# Tuning a minibinder against an Anisakis simplex serpin

The target is a SERPIN domain-containing protein from Anisakis simplex, possibly just one domain of it: MELKSVARRFGEFYSGDCDHSTGLAAIKTLMKCIEDSKATTVNELTDELKNVEKEMFTTDYSFTTIRSASELFLRFVHSINLIYVSTLSS

The starting binder has 93 residues: EKEEEEEEEEAIEILMKMLIESPGDGDDDEGDKDEKKFIKKLKRIIINIAKILLEADEDGSPDKFLDKLEKFSDAIEEIKEIVKKKKKKKKKK

This is the structural model for those sequences.
Amino acid sequence: MELKSVARRFGEFYSGDCDHSTGLAAIKTLMKCIEDSKATTVNELTDELKNVEKEMFTTDYSFTTIRSASELFLRFVHSINLIYVSTLSS
Amino acid sequence: EKEEEEEEEEAIEILMKMLIESPGDGDDDEGDKDEKKFIKKLKRIIINIAKILLEADEDGSPDKFLDKLEKFSDAIEEIKEIVKKKKKKKKKK
């Protein structure tokens, strides 16, 4: 997902599927970023998600809600990565 | 209280199913390199679990979904400790 389209995607989720929920729109935007990502490493993917988070901060919607939702989602992604790596290697 | 325990058990069951199905689900390793395969499967697991949590929220309540994400992350960390303890016991004797 290109950074310039993040605000547009957020607004589409906010007014559409997410029924004016800022928190859900932030998470849907991050999920779409993962789906569209061409990252080849976990670090690259994580950096993309952090950049999307920063871009959503520019949308003039609730900064506190976007931050809280994004951090929960990033923790979720991190936790899945750690357990998945643990099951592949000792 | 009981619903909290049930949600944690559901999250653990979902994670275990995802981990078990991934290795044996007719994957095609021969053409892809390990990094691309790893990140592709990781992305699939993340998205599938997130979608399951969204579907479990019948009210479509954003607050309940965020709460499920937090509880799922907590459950994952608990599972990690259980797996770590099992590896210690199997390490053995």

The site is largely helical. The binder's second helix runs past target Met31, Ile34, Phe76, Ile80 and Tyr84 and meets the target loop from Ser37 to Thr41. Its third helix stretches from target Ser21 and Leu24 past Leu72 and Arg75 to Ile83, which the first helix also reaches.

All structures and effects on binding here are a prediction model's presumably sensible guesses, not measurements. Each design edits the best binder so far, called the working design, and is compared with it.

## Glu35 to Tyr

What happens when binder Glu35, in the second helix, becomes Tyr? The design is predicted to bind worse and is set aside. The glutamate rests against target Thr41, whereas the tyrosine cannot be placed reliably, so the cause remains uncertain.

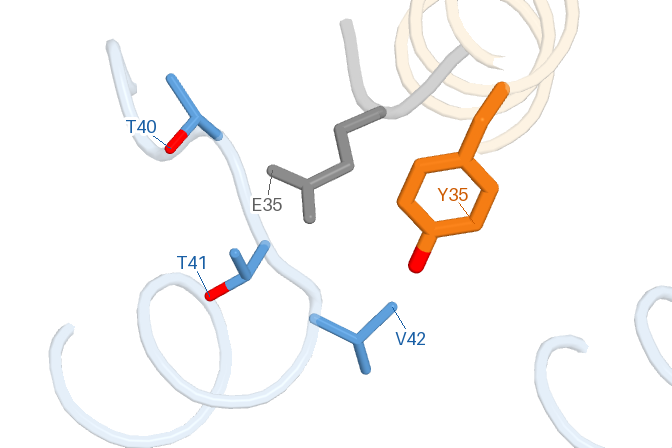
Glu35 to Tyr, overlaid on the earlier pose near target Thr40, Thr41 and Val42, with the old side chain gray, the new one orange and target residues blue. Only one of the repeated predictions is pictured each time, with dashes for its possible hydrogen bonds; the discussion ignores those that don't recur across predictions.

## Leu66 to Phe and Lys87 to Phe

How does the third helix take Leu66 to Phe together with Lys87 to Phe? The modelled interface deteriorates, and neither edit is kept. Position 66 trades target Ala69 and Leu72 for the more polar Thr65 and Ser68. Phe87 meets target Thr87 and Ser90, where the lysine only grazes Ser86 and Ser90. The binder also shifts, and its Phe38 leaves target Val85 and Leu88. Either ring could be responsible.

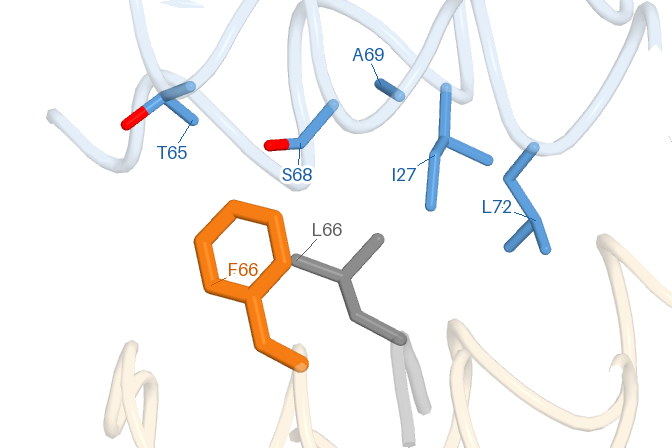
Leu66 to Phe among target Thr65, Ser68, Ala69 and Leu72.

## Leu42 to Ile and Leu66 to Ala

What about Leu42 to Ile in the second helix with Leu66 to Ala in the third? The pair is predicted to be deleterious and is dropped. Ile42 keeps target Ile80 and gains Val77 but loses Asn81 and Tyr84, while Ala66 no longer reaches target Ala69 or Leu72. The binder shifts again. Lost packing at either position is a plausible cause.

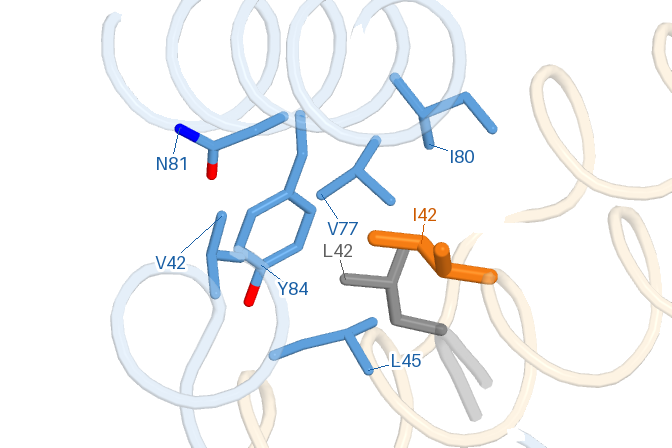
Leu42 to Ile with target Val77, Ile80, Asn81 and Tyr84.

## Ser73 to Ile

What does Ser73 to Ile do in the third helix? It is predicted to stabilize the complex and enters the working design. Serine touches only target Arg75, while isoleucine also lies against Leu72 and Phe76. Covering these nonpolar side chains probably explains the gain, which comes even though binder Asp74 loses its salt bridge to target Arg75.

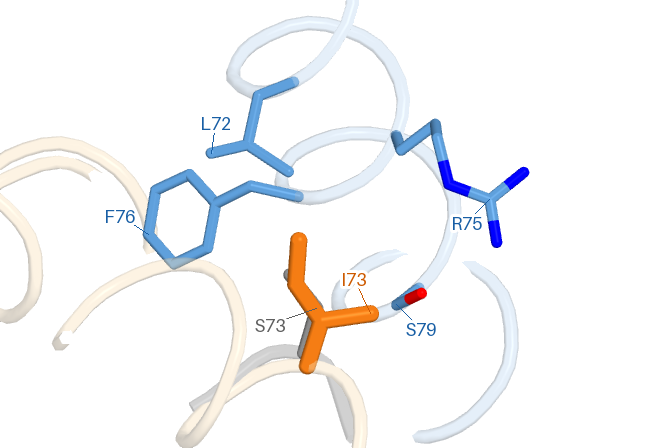
Ser73 to Ile beside target Leu72, Arg75 and Phe76.

## Leu42 to Arg

How does Leu42 to Arg fare in the second helix? This edit is predicted to destabilize the complex, so leucine stays. Arginine retains target Val42, Asn81 and Tyr84 but gives up Ile80, and nearby binder Phe38 loses target Val42 and Val85. Leucine seems to suit this mostly nonpolar spot by spanning target Ile80 and Tyr84, which neither arginine nor the earlier isoleucine does.

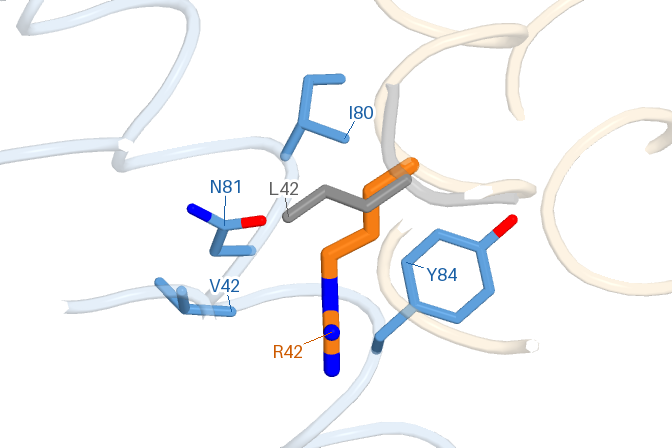
Leu42 to Arg among target Val42, Ile80, Asn81 and Tyr84.

## Ile45 to Ala

What follows from Ile45 to Ala, a turn further along? The edit is predicted to be neutral and is not adopted. Alanine loses the isoleucine's contact with target Ile80, but binder Leu15 and Leu19 now reach that residue, which may compensate.

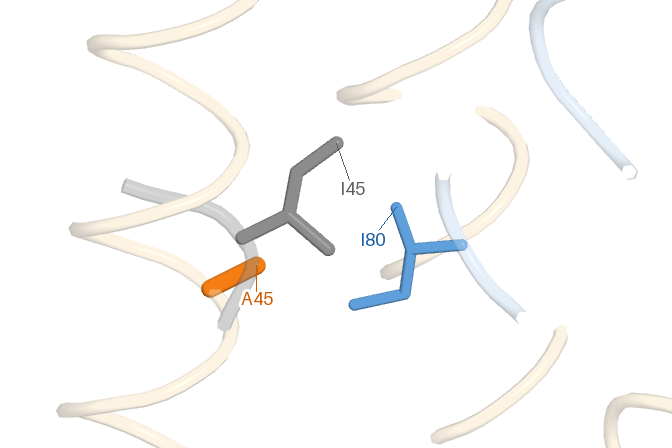
Ile45 to Ala next to target Ile80.

## Glu8 to Ile

What is the effect of Glu8 to Ile in the first helix? The design is predicted to bind better and becomes the working design. Neither side chain has a lasting contact with the target, and elsewhere binder Lys80 merely loses target Ile83. The contacts do not explain this gain.

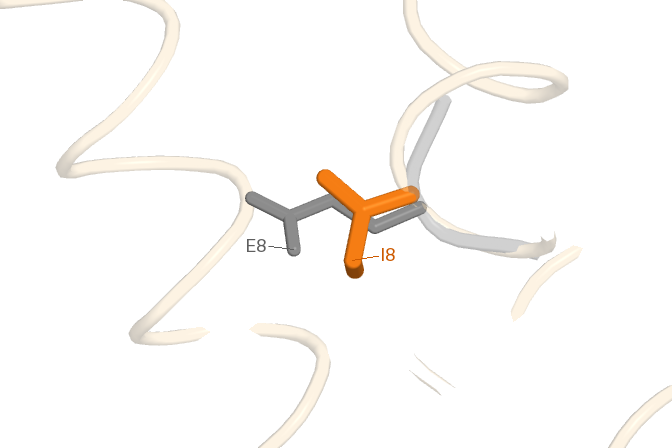
Glu8 to Ile, with no target residue near enough to draw.

## Ile39 to Val

Does Ile39 to Val, in the second helix, make a difference? The modelled interface holds about level, and isoleucine remains. Valine, one carbon smaller, loses target Leu45 but still sits against Thr40, Thr41 and Val42, which appears to be enough.

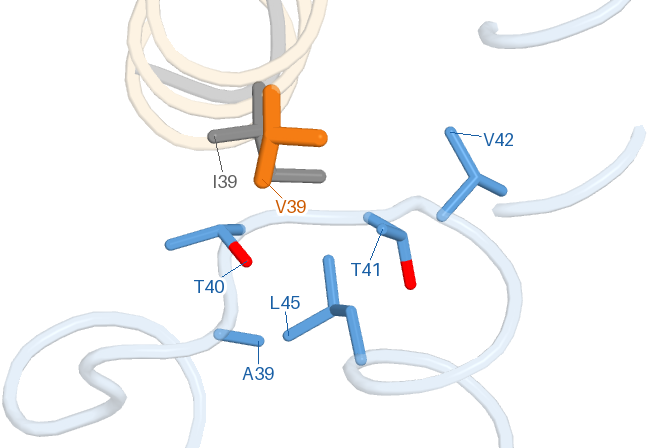
Ile39 to Val near target Thr40, Thr41, Val42 and Leu45.

## Glu77 to Gln

What comes of Glu77 to Gln in the third helix? Predicted binding is about the same, so the edit is left out. In the working design the glutamate only brushes target Arg75 and Ser79, and glutamine finds no regular partner. The negative charge probably contributes little here.

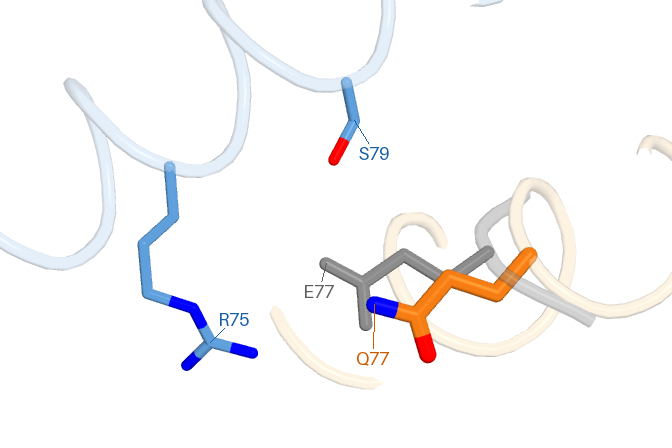
Glu77 to Gln with target Arg75 and Ser79.

## Lys51 to Arg and Leu54 to Gln

How do Lys51 to Arg and Leu54 to Gln work together in the second helix? They are predicted to be neutral as a pair and are not carried forward. Arg51 lacks the lysine's salt bridge to target Glu35 and only skims Met31. Position 54 exchanges nonpolar contact with target Met31 for a hydrogen bond to Lys28, which may offset the losses.

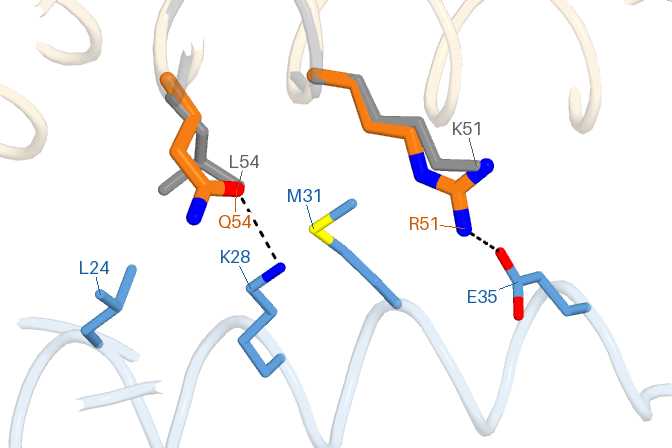
Lys51 to Arg and Leu54 to Gln beside target Lys28, Met31 and Glu35.

## Pro62 to Glu and Leu69 to Met

What if the third helix receives Pro62 to Glu and Leu69 to Met? The modelled interface improves, and both edits join the working design. Proline leans on target Ser21 and Leu24, whereas glutamate hydrogen bonds to Ser21 and the backbone of Gly23. Met69 keeps the leucine's contacts with target Leu72 and Phe76 and adds Phe73.

A carboxylate often suits the free backbone NH groups at the start of a helix, and flexible methionine fits well between aromatic rings. Either effect, or both, could account for the gain.

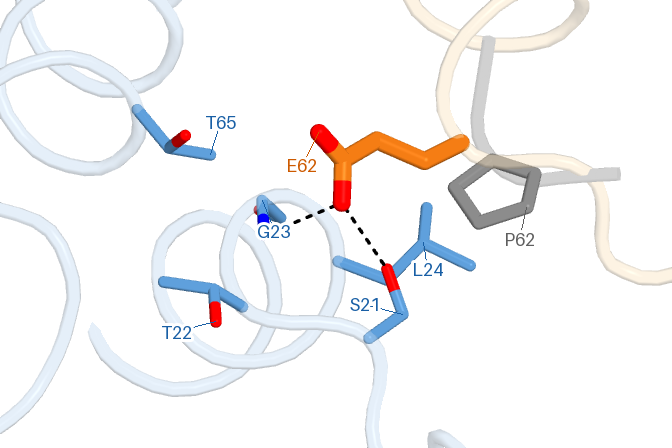
Pro62 to Glu near target Ser21, Gly23 and Leu24.

## Ile47 to Leu

How does the second helix respond to Ile47 to Leu? The complex is predicted to be about as stable as before, and isoleucine is retained. Both isomers touch target Met31, Ile34 and Glu35, suggesting that this patch accepts either branching pattern.

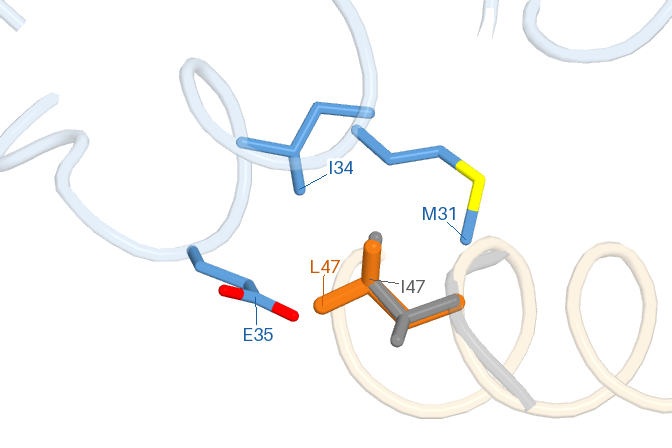
Ile47 to Leu with target Met31, Ile34 and Glu35.

## Met16 to Leu

Does Met16 to Leu matter in the first helix? It is predicted to be neutral and is passed over. Methionine makes only glancing contact with target Ile83 and leucine makes none that persists, so there is presumably little to lose.

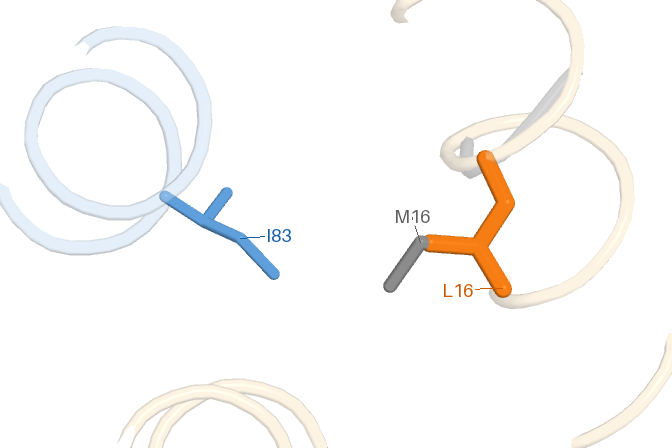
Met16 to Leu near target Ile83.

## Ile49 to Val

Where does Ile49 to Val, in the second helix, lead? The design is predicted to bind about equally well, leaving the working design as it is. Valine reaches target Phe76 just as isoleucine does, so the extra carbon seems dispensable.

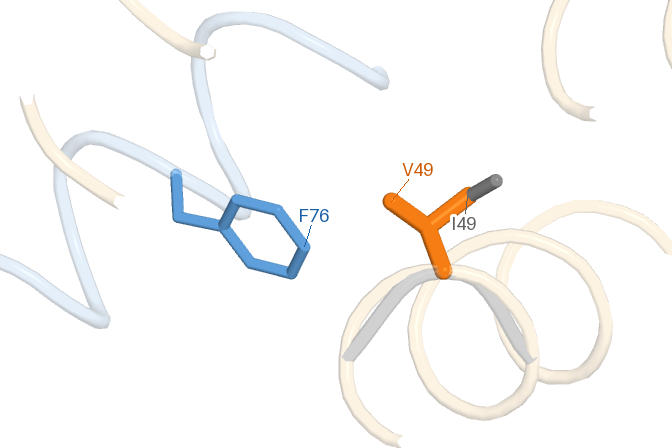
Ile49 to Val beside target Phe76.

## Ile46 to Val

And Ile46 to Val, one turn earlier? The modelled interface is no better or worse, and the edit is not kept. Valine loses target Ile34 but holds Phe76, Val77 and Ile80, probably preserving the main hydrophobic role of this position.

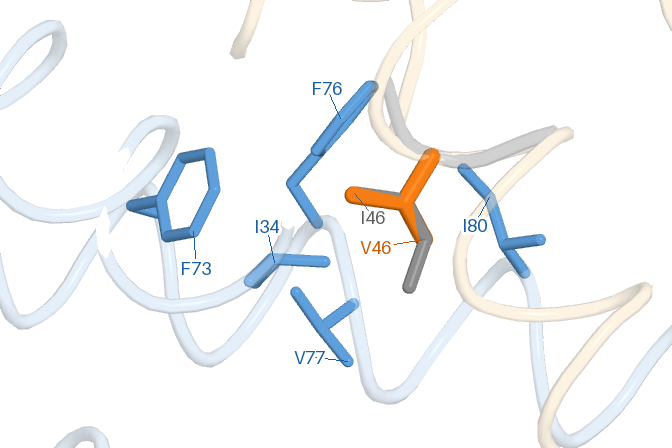
Ile46 to Val among target Ile34, Phe76, Val77 and Ile80.

## Ser61 to Val and Ile76 to His

What results from Ser61 to Val in a binder loop, combined with Ile76 to His in the third helix? The design is predicted to bind worse and is discarded. Position 61 loses a faint contact with target Leu24. His76 keeps target Ser79 and Ile83, adds Leu82 and hydrogen bonds to Ser79. Elsewhere, binder Leu19 loses target Ile83, and binder Leu66 loses target Ala69. The new hydrogen bonds may not repay that lost packing, though neither edit can be blamed alone.

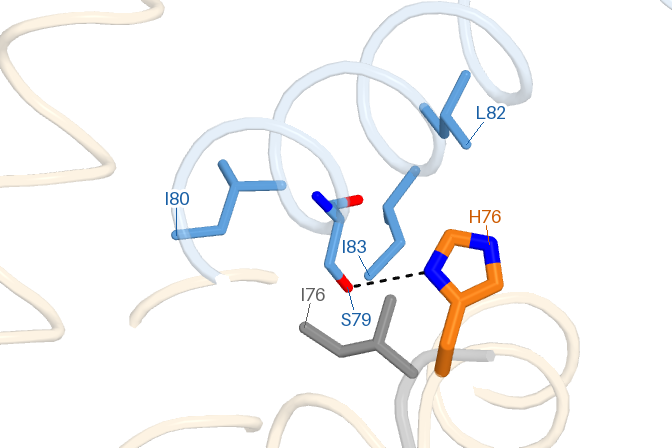
Ile76 to His with target Ser79, Leu82 and Ile83.

## Lys51 to Phe

How does Lys51 to Phe play out in the second helix? Predicted stability hardly moves, and lysine stays. The salt bridge to target Glu35 disappears, and the ring only grazes Met31. Together with the earlier arginine design, this suggests the bridge adds little, as is common for exposed ion pairs.

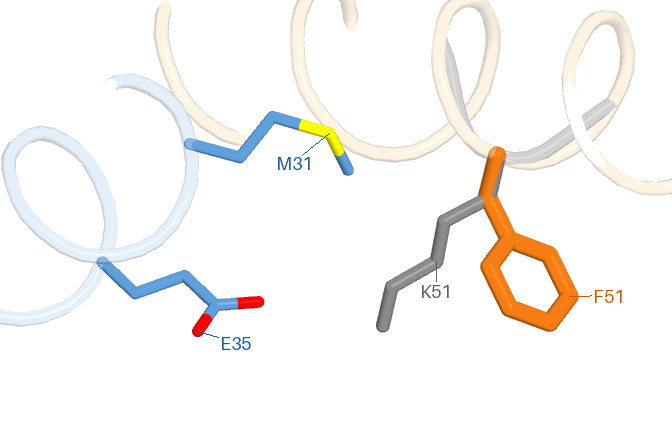
Lys51 to Phe near target Met31 and Glu35.

## Phe65 to Tyr

What does Phe65 to Tyr bring to the third helix? The modelled interface deteriorates sharply, and the edit is rejected. Phenylalanine nestles against target Leu24 and Ile27, while tyrosine keeps only Ile27. Binder Leu54 also loses target Met31. The added hydroxyl may be costly to bury in these nonpolar surroundings, although the modest contact changes do not fully explain so large an effect.

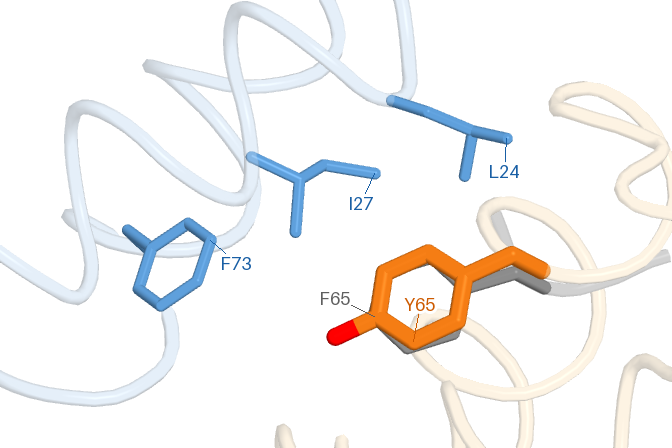
Phe65 to Tyr among target Leu24, Ile27 and Phe73.

## Lys43 to Glu

What happens when Lys43 to Glu reverses a charge in the second helix? The edit is predicted to be neutral and is not taken up. Lysine touches target Ile34 and Leu45 and hydrogen bonds to the backbone of Ser37 and Ala39. Glutamate keeps only target Ile34, so those bonds to the loop appear to count for little.

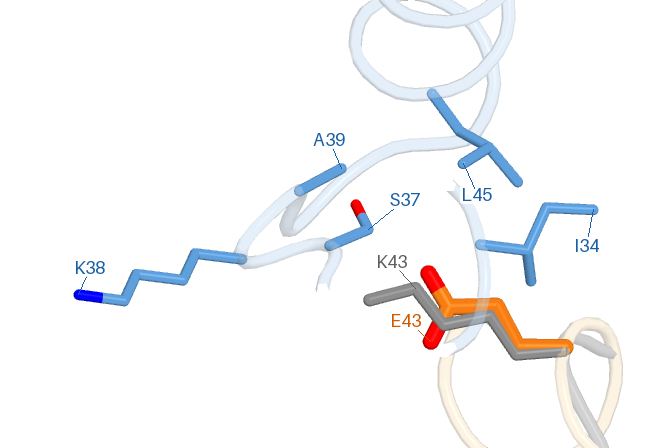
Lys43 to Glu with target Ile34, Ser37, Ala39 and Leu45.

## The resulting design

The best design overall combines Glu8 to Ile, Pro62 to Glu, Leu69 to Met and Ser73 to Ile. It is predicted to bind far better than the starting binder, and its interface is modelled with confidence.

Its sequence is: EKEEEEEIEEAIEILMKMLIESPGDGDDDEGDKDEKKFIKKLKRIIINIAKILLEADEDGSEDKFLDKMEKFIDAIEEIKEIVKKKKKKKKKK

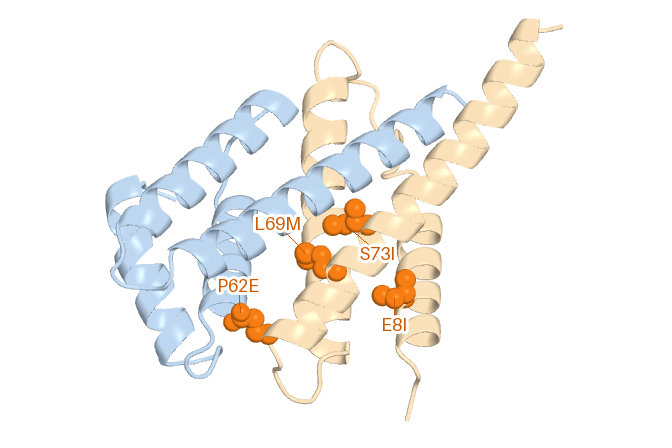
The whole final complex, with the target pale blue, the binder pale orange and side chains that differ from the start as orange spheres.

## What this target wants from a binder

The predictions favor a broad hydrophobic face on the binder's second and third helices. That means phenylalanine at 65 against target Leu24 and Ile27, leucine at 42 between target Ile80 and Tyr84, and isoleucine at 73 over target Leu72 and Phe76. As a pair, they also favor glutamate at 62, hydrogen bonding to target Ser21 and Gly23, and methionine at 69, beside target Phe73 and Phe76. Isoleucine at binder position 8 is favored for no evident reason.

Binder positions 39, 46 and 49 each tolerate valine, 47 accepts leucine and 45 accepts alanine, while the charges at 43, 51 and 77 seem optional. The predictions argue most strongly against tyrosine at 65, and also against arginine at 42 and, with an uncertain pose, tyrosine at 35. Replacing binder Leu66 or Ile76 looks unfavorable too, though that evidence comes only from paired edits.